# Nanobody substitutions against an Arm DNA-binding domain-containing protein

The target, an Arm DNA-binding domain-containing protein from Pseudomonadota: MPLTNVEIKSAQPREKEYVMSDGAGLVVLIKPGGAKLWRYRYSMNGKKQKLSLGSYPEISLAQARVRAADARAKLAQGISPVRLS

The starting nanobody, numbered sequentially like the target: QVQLQESGGGLVQAGGSLRLSCAASGSIFRIHEAGWYRQAPGKQRELVAAIGDGGRKRYANSVKGRFTISRDNAANTVYLQMNSLKPEDTAVYYCNVDVERYGYIDWDYWGQGTQVTVSS

Structure prediction before any mutation:
């Protein structure tokens, strides 16, 4: 159920993008060009939403889990996890 | 926001060449992955070419050896060089980018599309 570093490192791009789930809303999105992008997925007011948490391997699995937990805590408090826009 | 400006499409004879450009503007820290997709009438949108953070490239089998994707990170611009064009390449071409803005928000953005028409 939770991801391993080996699974993420070995994940191959496909013609269409796909996700691999770590649980608790954290996924890694595998793009056709090989980018591996961390996403935190959640629902609000019946609408699916996504937060980007950086990219693998610059942001490790362990770091992505920390960022997902931080985003979850901020959203629970009504605080945006985005610093700048 | 991020805005995409596509250019370089048009009408060309079979065997000819076109170069598509997709310039991204706005509050951009970096582009992670960029790609070109196309949609012909009555068909589903399909990937043509993609280029990732590290410069890894992927091409649809139908365009390998004829099309080249590239990017200029300083200009936040993605290119598609299309050589040896065939009537089968006729489609609306769309740029798609996954953008990292300040903080850790990444967004995917789509261009409006540019028509490429290859006459025999």
């Amino acid at each position: 159920m939770p991801l391993t570093n080996v699974e993420i490192k070995s994940a191959q791009p496909r013609e269409k993008e796909y996700v691999m789930s770590d649980g608790a809303g954290l996924v890694v999105l595998i793009k056709p060009g090989g980018a591996k992008l961390w996403r935190y997925r959640y629902s609000m007011n019946g609408k699916k939403q996504k937060l980007s948490l950086g990219s693998y391997p610059e942001i490790s699995l362990a770091q992505a889990r920390v960022r997902a937990a931080d985003a979850r805590a901020k959203l629970a408090q009504g605080i945006s996890p985005v610093r700048l826009s | 926001q991020v805005q995409l400006q596509e250019s370089g499409g048009g009408l060309v004879q079979a065997g000819g060449s076109l170069r598509l450009s997709c310039a991204a503007s706005g509050s951009i820290f970096r582009i992670h992955e960029a790609g070109w997709y196309r949609q012909a009438p009555g068909k589903q949108r399909e990937l043509v070419a993609a280029i990732g953070d590290g410069g890894r490239k992927r091409y649809a089998n139908s365009v390998k050896g004829r099309f080249t994707i590239s990017r200029d990170n300083a200009a936040n611009t993605v290119y598609l060089q299309m050589n040896s064009l065939k009537p089968e390449d006729t489609a609306v071409y769309y740029c798609n980018v996954d953008v990292e803005r300040y903080g850790y928000i990444d967004w995917d953005y789509w261009g409006q599309g540019t028509q490429v028409t290859v006459s025999s």

Every structure and binding outcome here is a prediction, with no experimental measurement behind it.

## E33Q + R58N

What does E33Q + R58N do to the starting design? Computed binding goes down sharply. In CDR1, E33 hydrogen-bonds to the target backbone at G33, G34 and A35, while R58 in CDR2 rests against target R14 and P32. The variant has no reliable pose, so its contacts cannot tell us which substitution is costly.

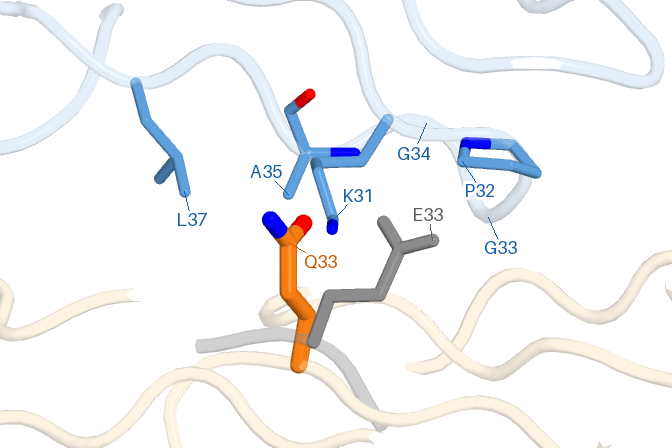
E33Q overlaid on the earlier pose near target K31 to A35, with the old side chain gray, the new one orange and target residues blue. Throughout, dashed lines are the polar contacts of just the one model drawn; the text counts only contacts that most of the models share.

## D53N + Y104F + D106E

Is D53N + Y104F + D106E an improvement? No, it is a poorer predicted binder. D53 only grazes the target, Y104 lies against target L53, and D106 forms a salt bridge with target R39. Lengthening that acid might disturb its fit, but the new pose is too uncertain to say.

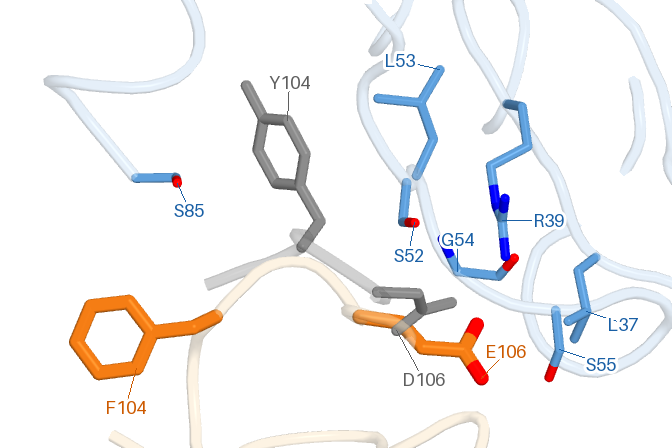
D106E and Y104F with target R39, S52 and L53.

## S27T + G52A + Y102F

How does S27T + G52A + Y102F fare? It brings a large predicted loss. S27 and Y102 have no stable target contact, and G52 merely brushes target G33. The variant cannot be placed with confidence, and the old contacts do not explain the drop.

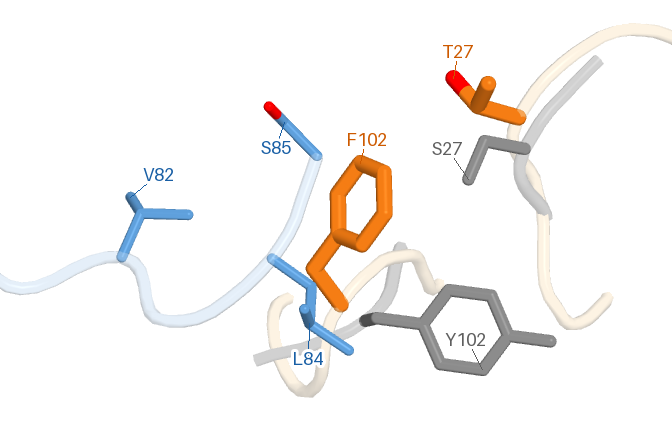
Y102F and S27T overlaid on the earlier pose, with target V82, L84 and S85.

## D98E + Y102L

And with D98E + Y102L? Predicted binding is essentially unchanged, so the starting design remains the incumbent. In CDR3, the longer E98 preserves the salt bridges to target K31 and R39 but approaches the like-charged target E17. L102 only skims target S85.

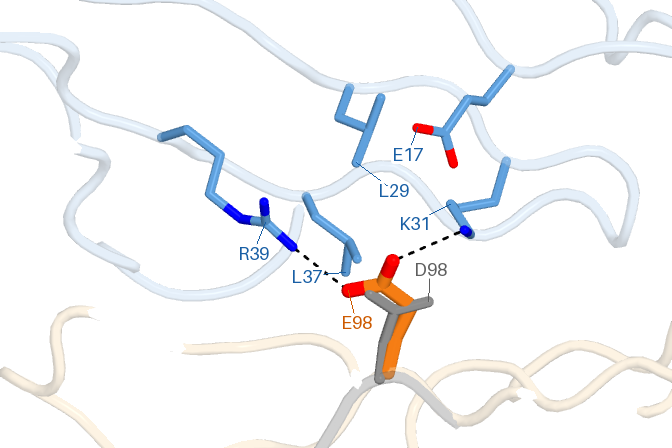
D98E among target E17, K31, L37 and R39.

## E33F + D98Y

What happens when E33F + D98Y exchanges acids for aromatic rings? Predicted binding is much weaker, with no dependable pose. Phenylalanine's side chain cannot hydrogen-bond to the target backbone as E33 does, and tyrosine cannot replace the salt bridges of D98. Either change could be responsible.

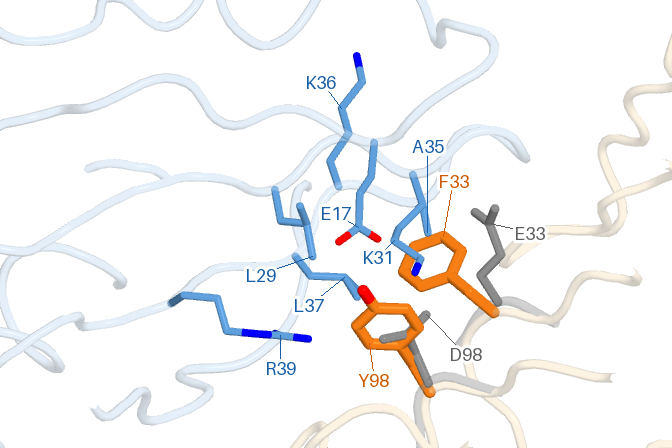
E33F and D98Y overlaid on the earlier pose, with target K31, A35, L37 and R39.

## H32Y

What about H32Y alone, in CDR1? Predicted binding is improved, and this variant becomes the incumbent. Histidine packs against target L37; tyrosine keeps that contact and extends to target G54 and S55. The longer aromatic side chain probably helps by covering more surface, even though binder E100 now sits near the like-charged target E58.

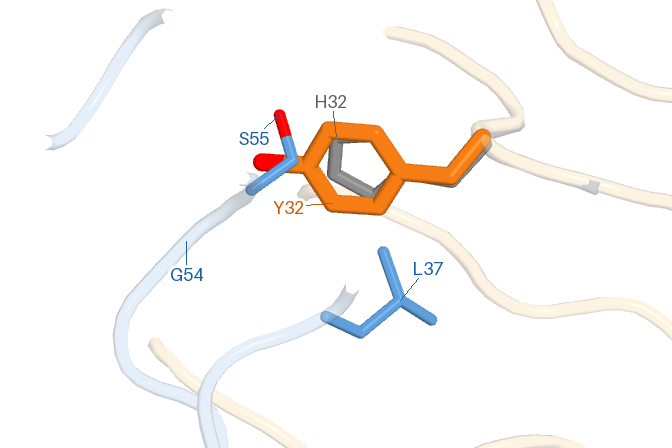
H32Y beside target L37, G54 and S55.

## R30W + Y104F

Where does R30W + Y104F take this incumbent? Computed binding falls steeply, and no trustworthy pose emerges. R30 in CDR1 pairs with target E58, whereas Y104 now has only a glancing contact with target R83. The missing salt bridge is a plausible cause, although Y104F also appeared in an earlier loss.

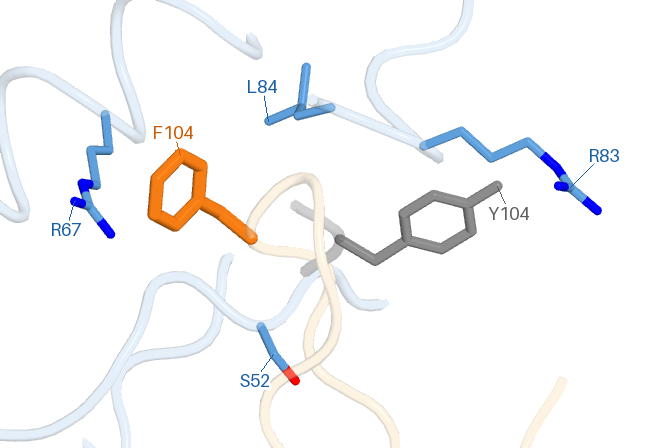
Y104F overlaid on the earlier pose, with target S52, R67, R83 and L84.

## G52N + R56S

How does CDR2 respond to G52N + R56S? The result is a better predicted binder, and both substitutions are carried forward. Where glycine scarcely reached the target, N52 packs against target G33 and A35 and hydrogen-bonds to the G33 backbone. S56 gives up arginine's contact with target P13 and bonds to that same backbone. Small polar side chains seem suited to this glycine-rich turn, whose main chain is accessible.

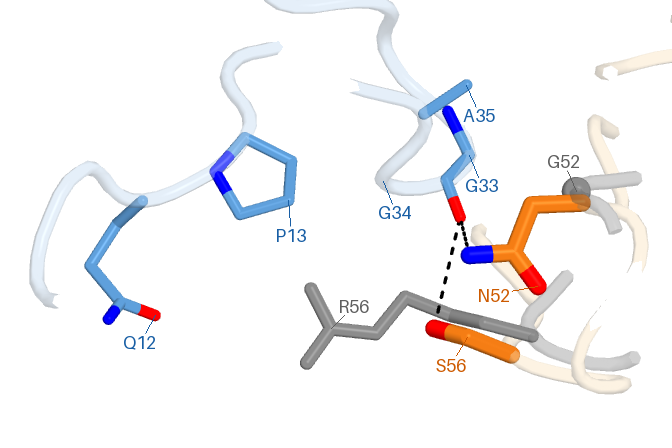
G52N and R56S near target P13, G33, G34 and A35.

## F29S + I105N

Does F29S + I105N help or hurt? It gives a predicted gain and becomes the incumbent. Binder position 29 has no lasting target contact before or after. In CDR3, I105 hardly touched the target, but N105 hydrogen-bonds to target Y42 and Q49. Nearby, binder G103 gains a backbone bond with target S52, and Y102 settles against target L53 and R67. This suggests a better-seated loop, though F29S may contribute indirectly.

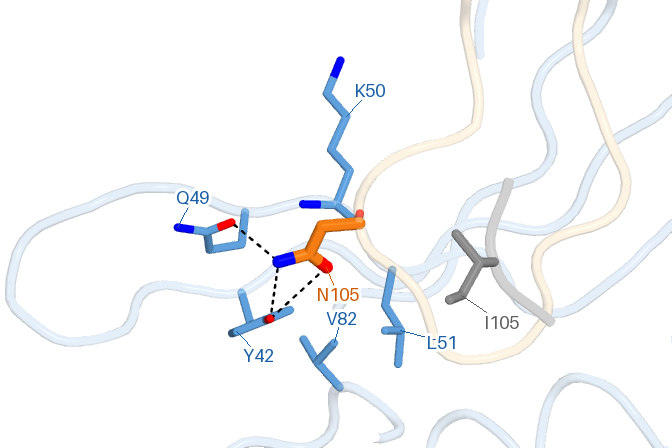
I105N, with the old binder overlaid on the new pose, near target Y42, Q49, K50 and L51.

## N52V + D98W

What follows from N52V + D98W? Predicted binding is greatly reduced. V52 still packs against the target's G33 turn but loses the hydrogen bond, and binder S56 loses its own. W98 spreads over target L29, K31, L37 and R39 without the former salt bridges. The added packing apparently cannot repay the polar interactions given up.

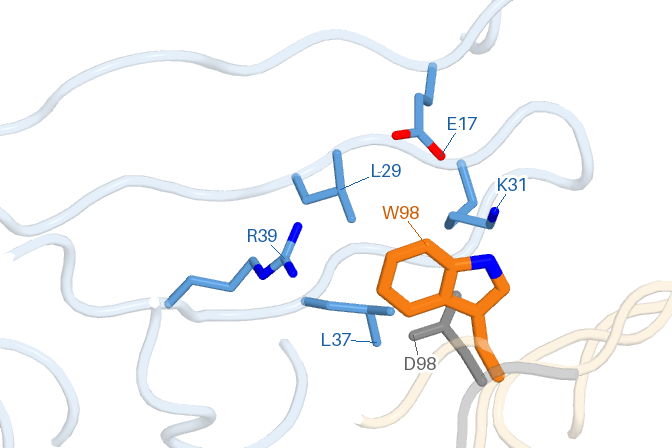
D98W among target L29, K31, L37 and R39.

## S56G + R58V + Y102F

Would S56G + R58V + Y102F do better than the incumbent? No, computed binding goes down. G56 cannot make serine's bond to target G33, V58 only grazes target P32 and G33, and binder A50 and N52 lose packing. F102 keeps target R67 while trading L53 for R83. A loosened CDR2 is a likely explanation.

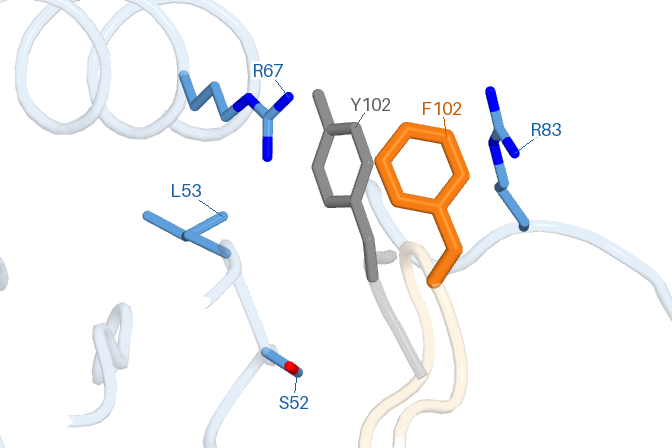
Y102F with target S52, L53, R67 and R83.

## E33D + R58N + D98H

What does E33D + R58N + D98H bring? Predicted binding is stronger, making this the incumbent. The shorter D33 retains the backbone bonds to target G33, G34 and A35. N58 packs against target P13 and hydrogen-bonds to the backbone of R14 and P32, where arginine only packed. H98 replaces the salt bridges with packing on target K31 and a hydrogen bond to R39.

Binder N105 now also bonds to the backbone of target K50 and S52, although Y102 loses its packing. No single substitution can claim the gain, but R58N, part of the first variant's loss, is evidently acceptable in this setting.

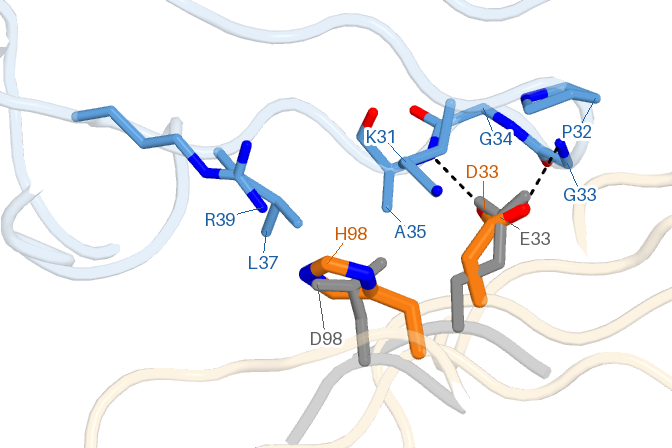
E33D and D98H with target K31, G33, G34, A35, L37 and R39.

## R101L + N105I

How does R101L + N105I compare? It is a much poorer predicted binder, and its pose is unresolved. R101 has no steady partner on the target, whereas N105 bonds to the target strand at K50 and S52. Isoleucine's side chain cannot do that, which makes it the likelier cause.

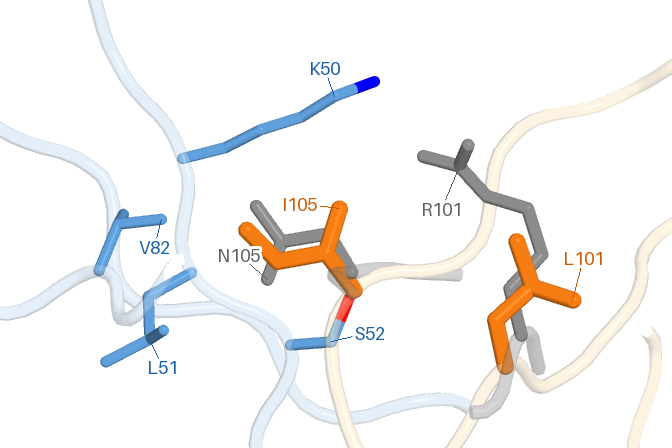
N105I and R101L overlaid on the earlier pose, with target K50, L51 and S52.

## A34M + G103P

Does A34M + G103P move the prediction? Predicted binding stays about level, and neither substitution is kept. Binder position 34 remains out of contact, and P103 loses only glycine's faint contact with target R83 and L84. Binder D33 and N105 shed some of their backbone bonds, with little apparent cost.

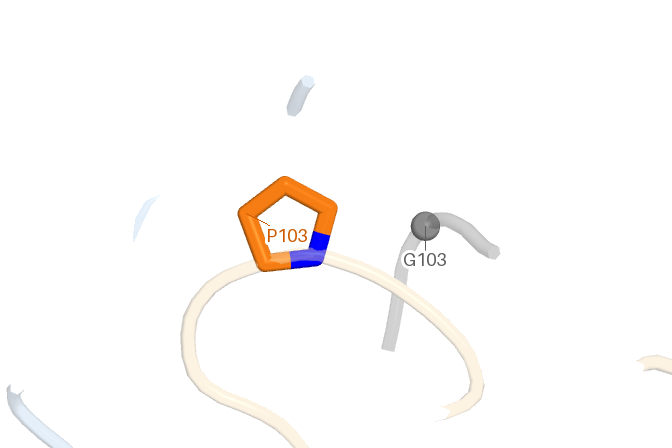
G103P with the old binder overlaid on the new pose and no target residue close enough to draw.

## A34M + N105I

What if the pair is A34M + N105I? That is a predicted loss. M34 again makes no stable contact, while I105 just brushes target S52 and lacks asparagine's backbone bonds. Binder H98 also loses its bond to target R39.

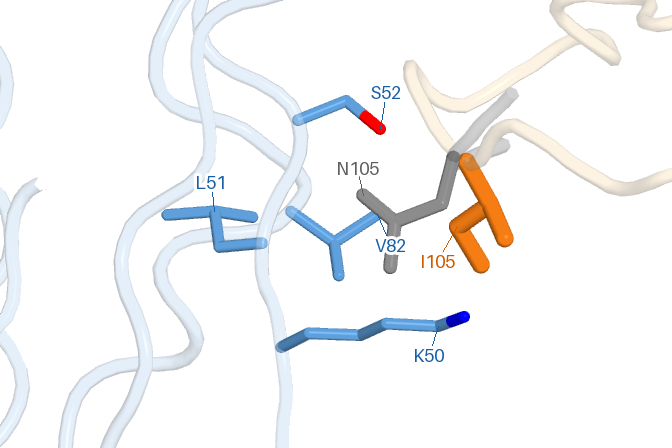
N105I beside target K50, L51, S52 and V82.

## N105I

And N105I by itself? Computed binding drops heavily. I105 holds no steady contact, the pose shifts, and neighbouring D106 loses its backbone bond to target S52. With the substitution isolated, we can infer that asparagine helps fasten CDR3 to this strand. The contacts leave it unclear why the loss is milder alongside A34M.

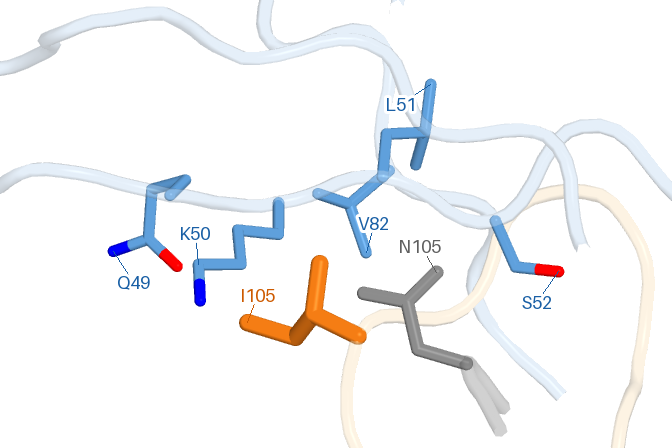
N105I with target Q49, K50, L51 and S52.

## N58I

What does N58I do in CDR2? Predicted binding is far weaker. I58 packs against target P32 but cannot make asparagine's bonds to the R14 and P32 backbone. Binder N105 loses its strand bonds too, and a new salt bridge from binder E100 to target R39 does not compensate. The amide at 58 may help position the whole nanobody.

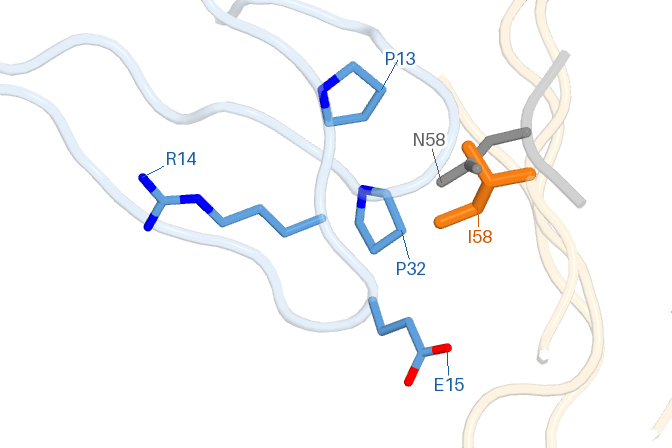
N58I near target P13, R14, E15 and P32.

## Y32S + D106N

What comes of Y32S + D106N? Predicted binding is reduced. S32 only skims target A35 and L37, where tyrosine covered L37 and S55. N106 lacks aspartate's salt bridge to target R39 and its bonds to S52. Binder E100 takes up R39, but N105 again loses its strand bonds. Lost packing and lost charge may both matter.

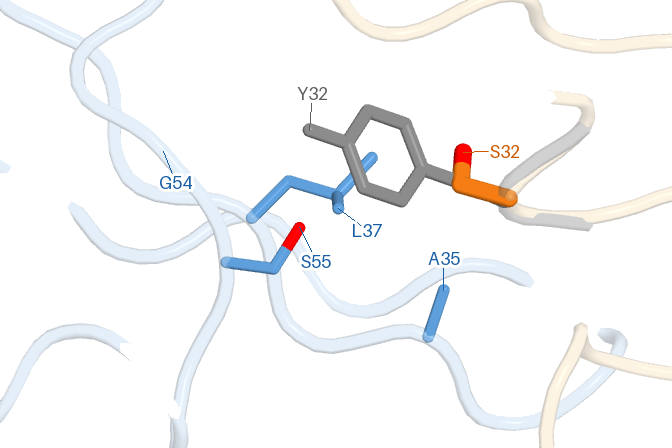
Y32S with target A35, L37, G54 and S55.

## The design and its interface

The best design is the incumbent established by E33D + R58N + D98H, which also carries F29S, H32Y, G52N, R56S and I105N. It has a confidently modelled interface and is a far better predicted binder than the start.

Its sequence: QVQLQESGGGLVQAGGSLRLSCAASGSISRIYDAGWYRQAPGKQRELVAAINDGGSKNYANSVKGRFTISRDNAANTVYLQMNSLKPEDTAVYYCNVHVERYGYNDWDYWGQGTQVTVSS

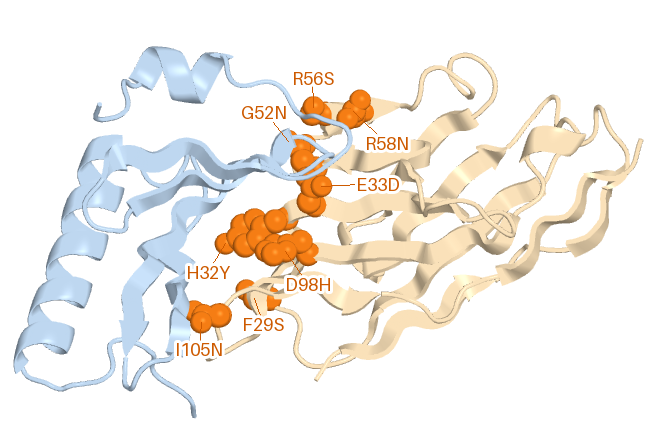
The final complex, with the target pale blue, the binder pale orange and side chains that differ from the start as orange spheres.

What does this target want from a binder? The predictions favor compact polar side chains that hydrogen-bond to its exposed backbone. Binder D33, N52 and S56 hold the turn from G33 to A35, N58 reaches the backbone of R14 and P32, and N105 fastens the strand at K50 and S52. Single substitutions support asparagine at 58 and 105 most directly.

Around these anchors, the predictions favor tyrosine at binder position 32 over target L37, with L47 and A50 against target P32. The modelled salt bridges join binder R30 to target E58, D106 to R39 and D108 to K31, though their separate worth is untested. Binder position 98 accepts aspartate, glutamate or histidine facing target K31 and R39.

The clearest thing to avoid is isoleucine at 58 or 105. Variants with large aromatics at 30, 33 or 98, valine at 52, or a replacement for D106 also lose predicted binding, but always alongside other substitutions, so those warnings are less certain.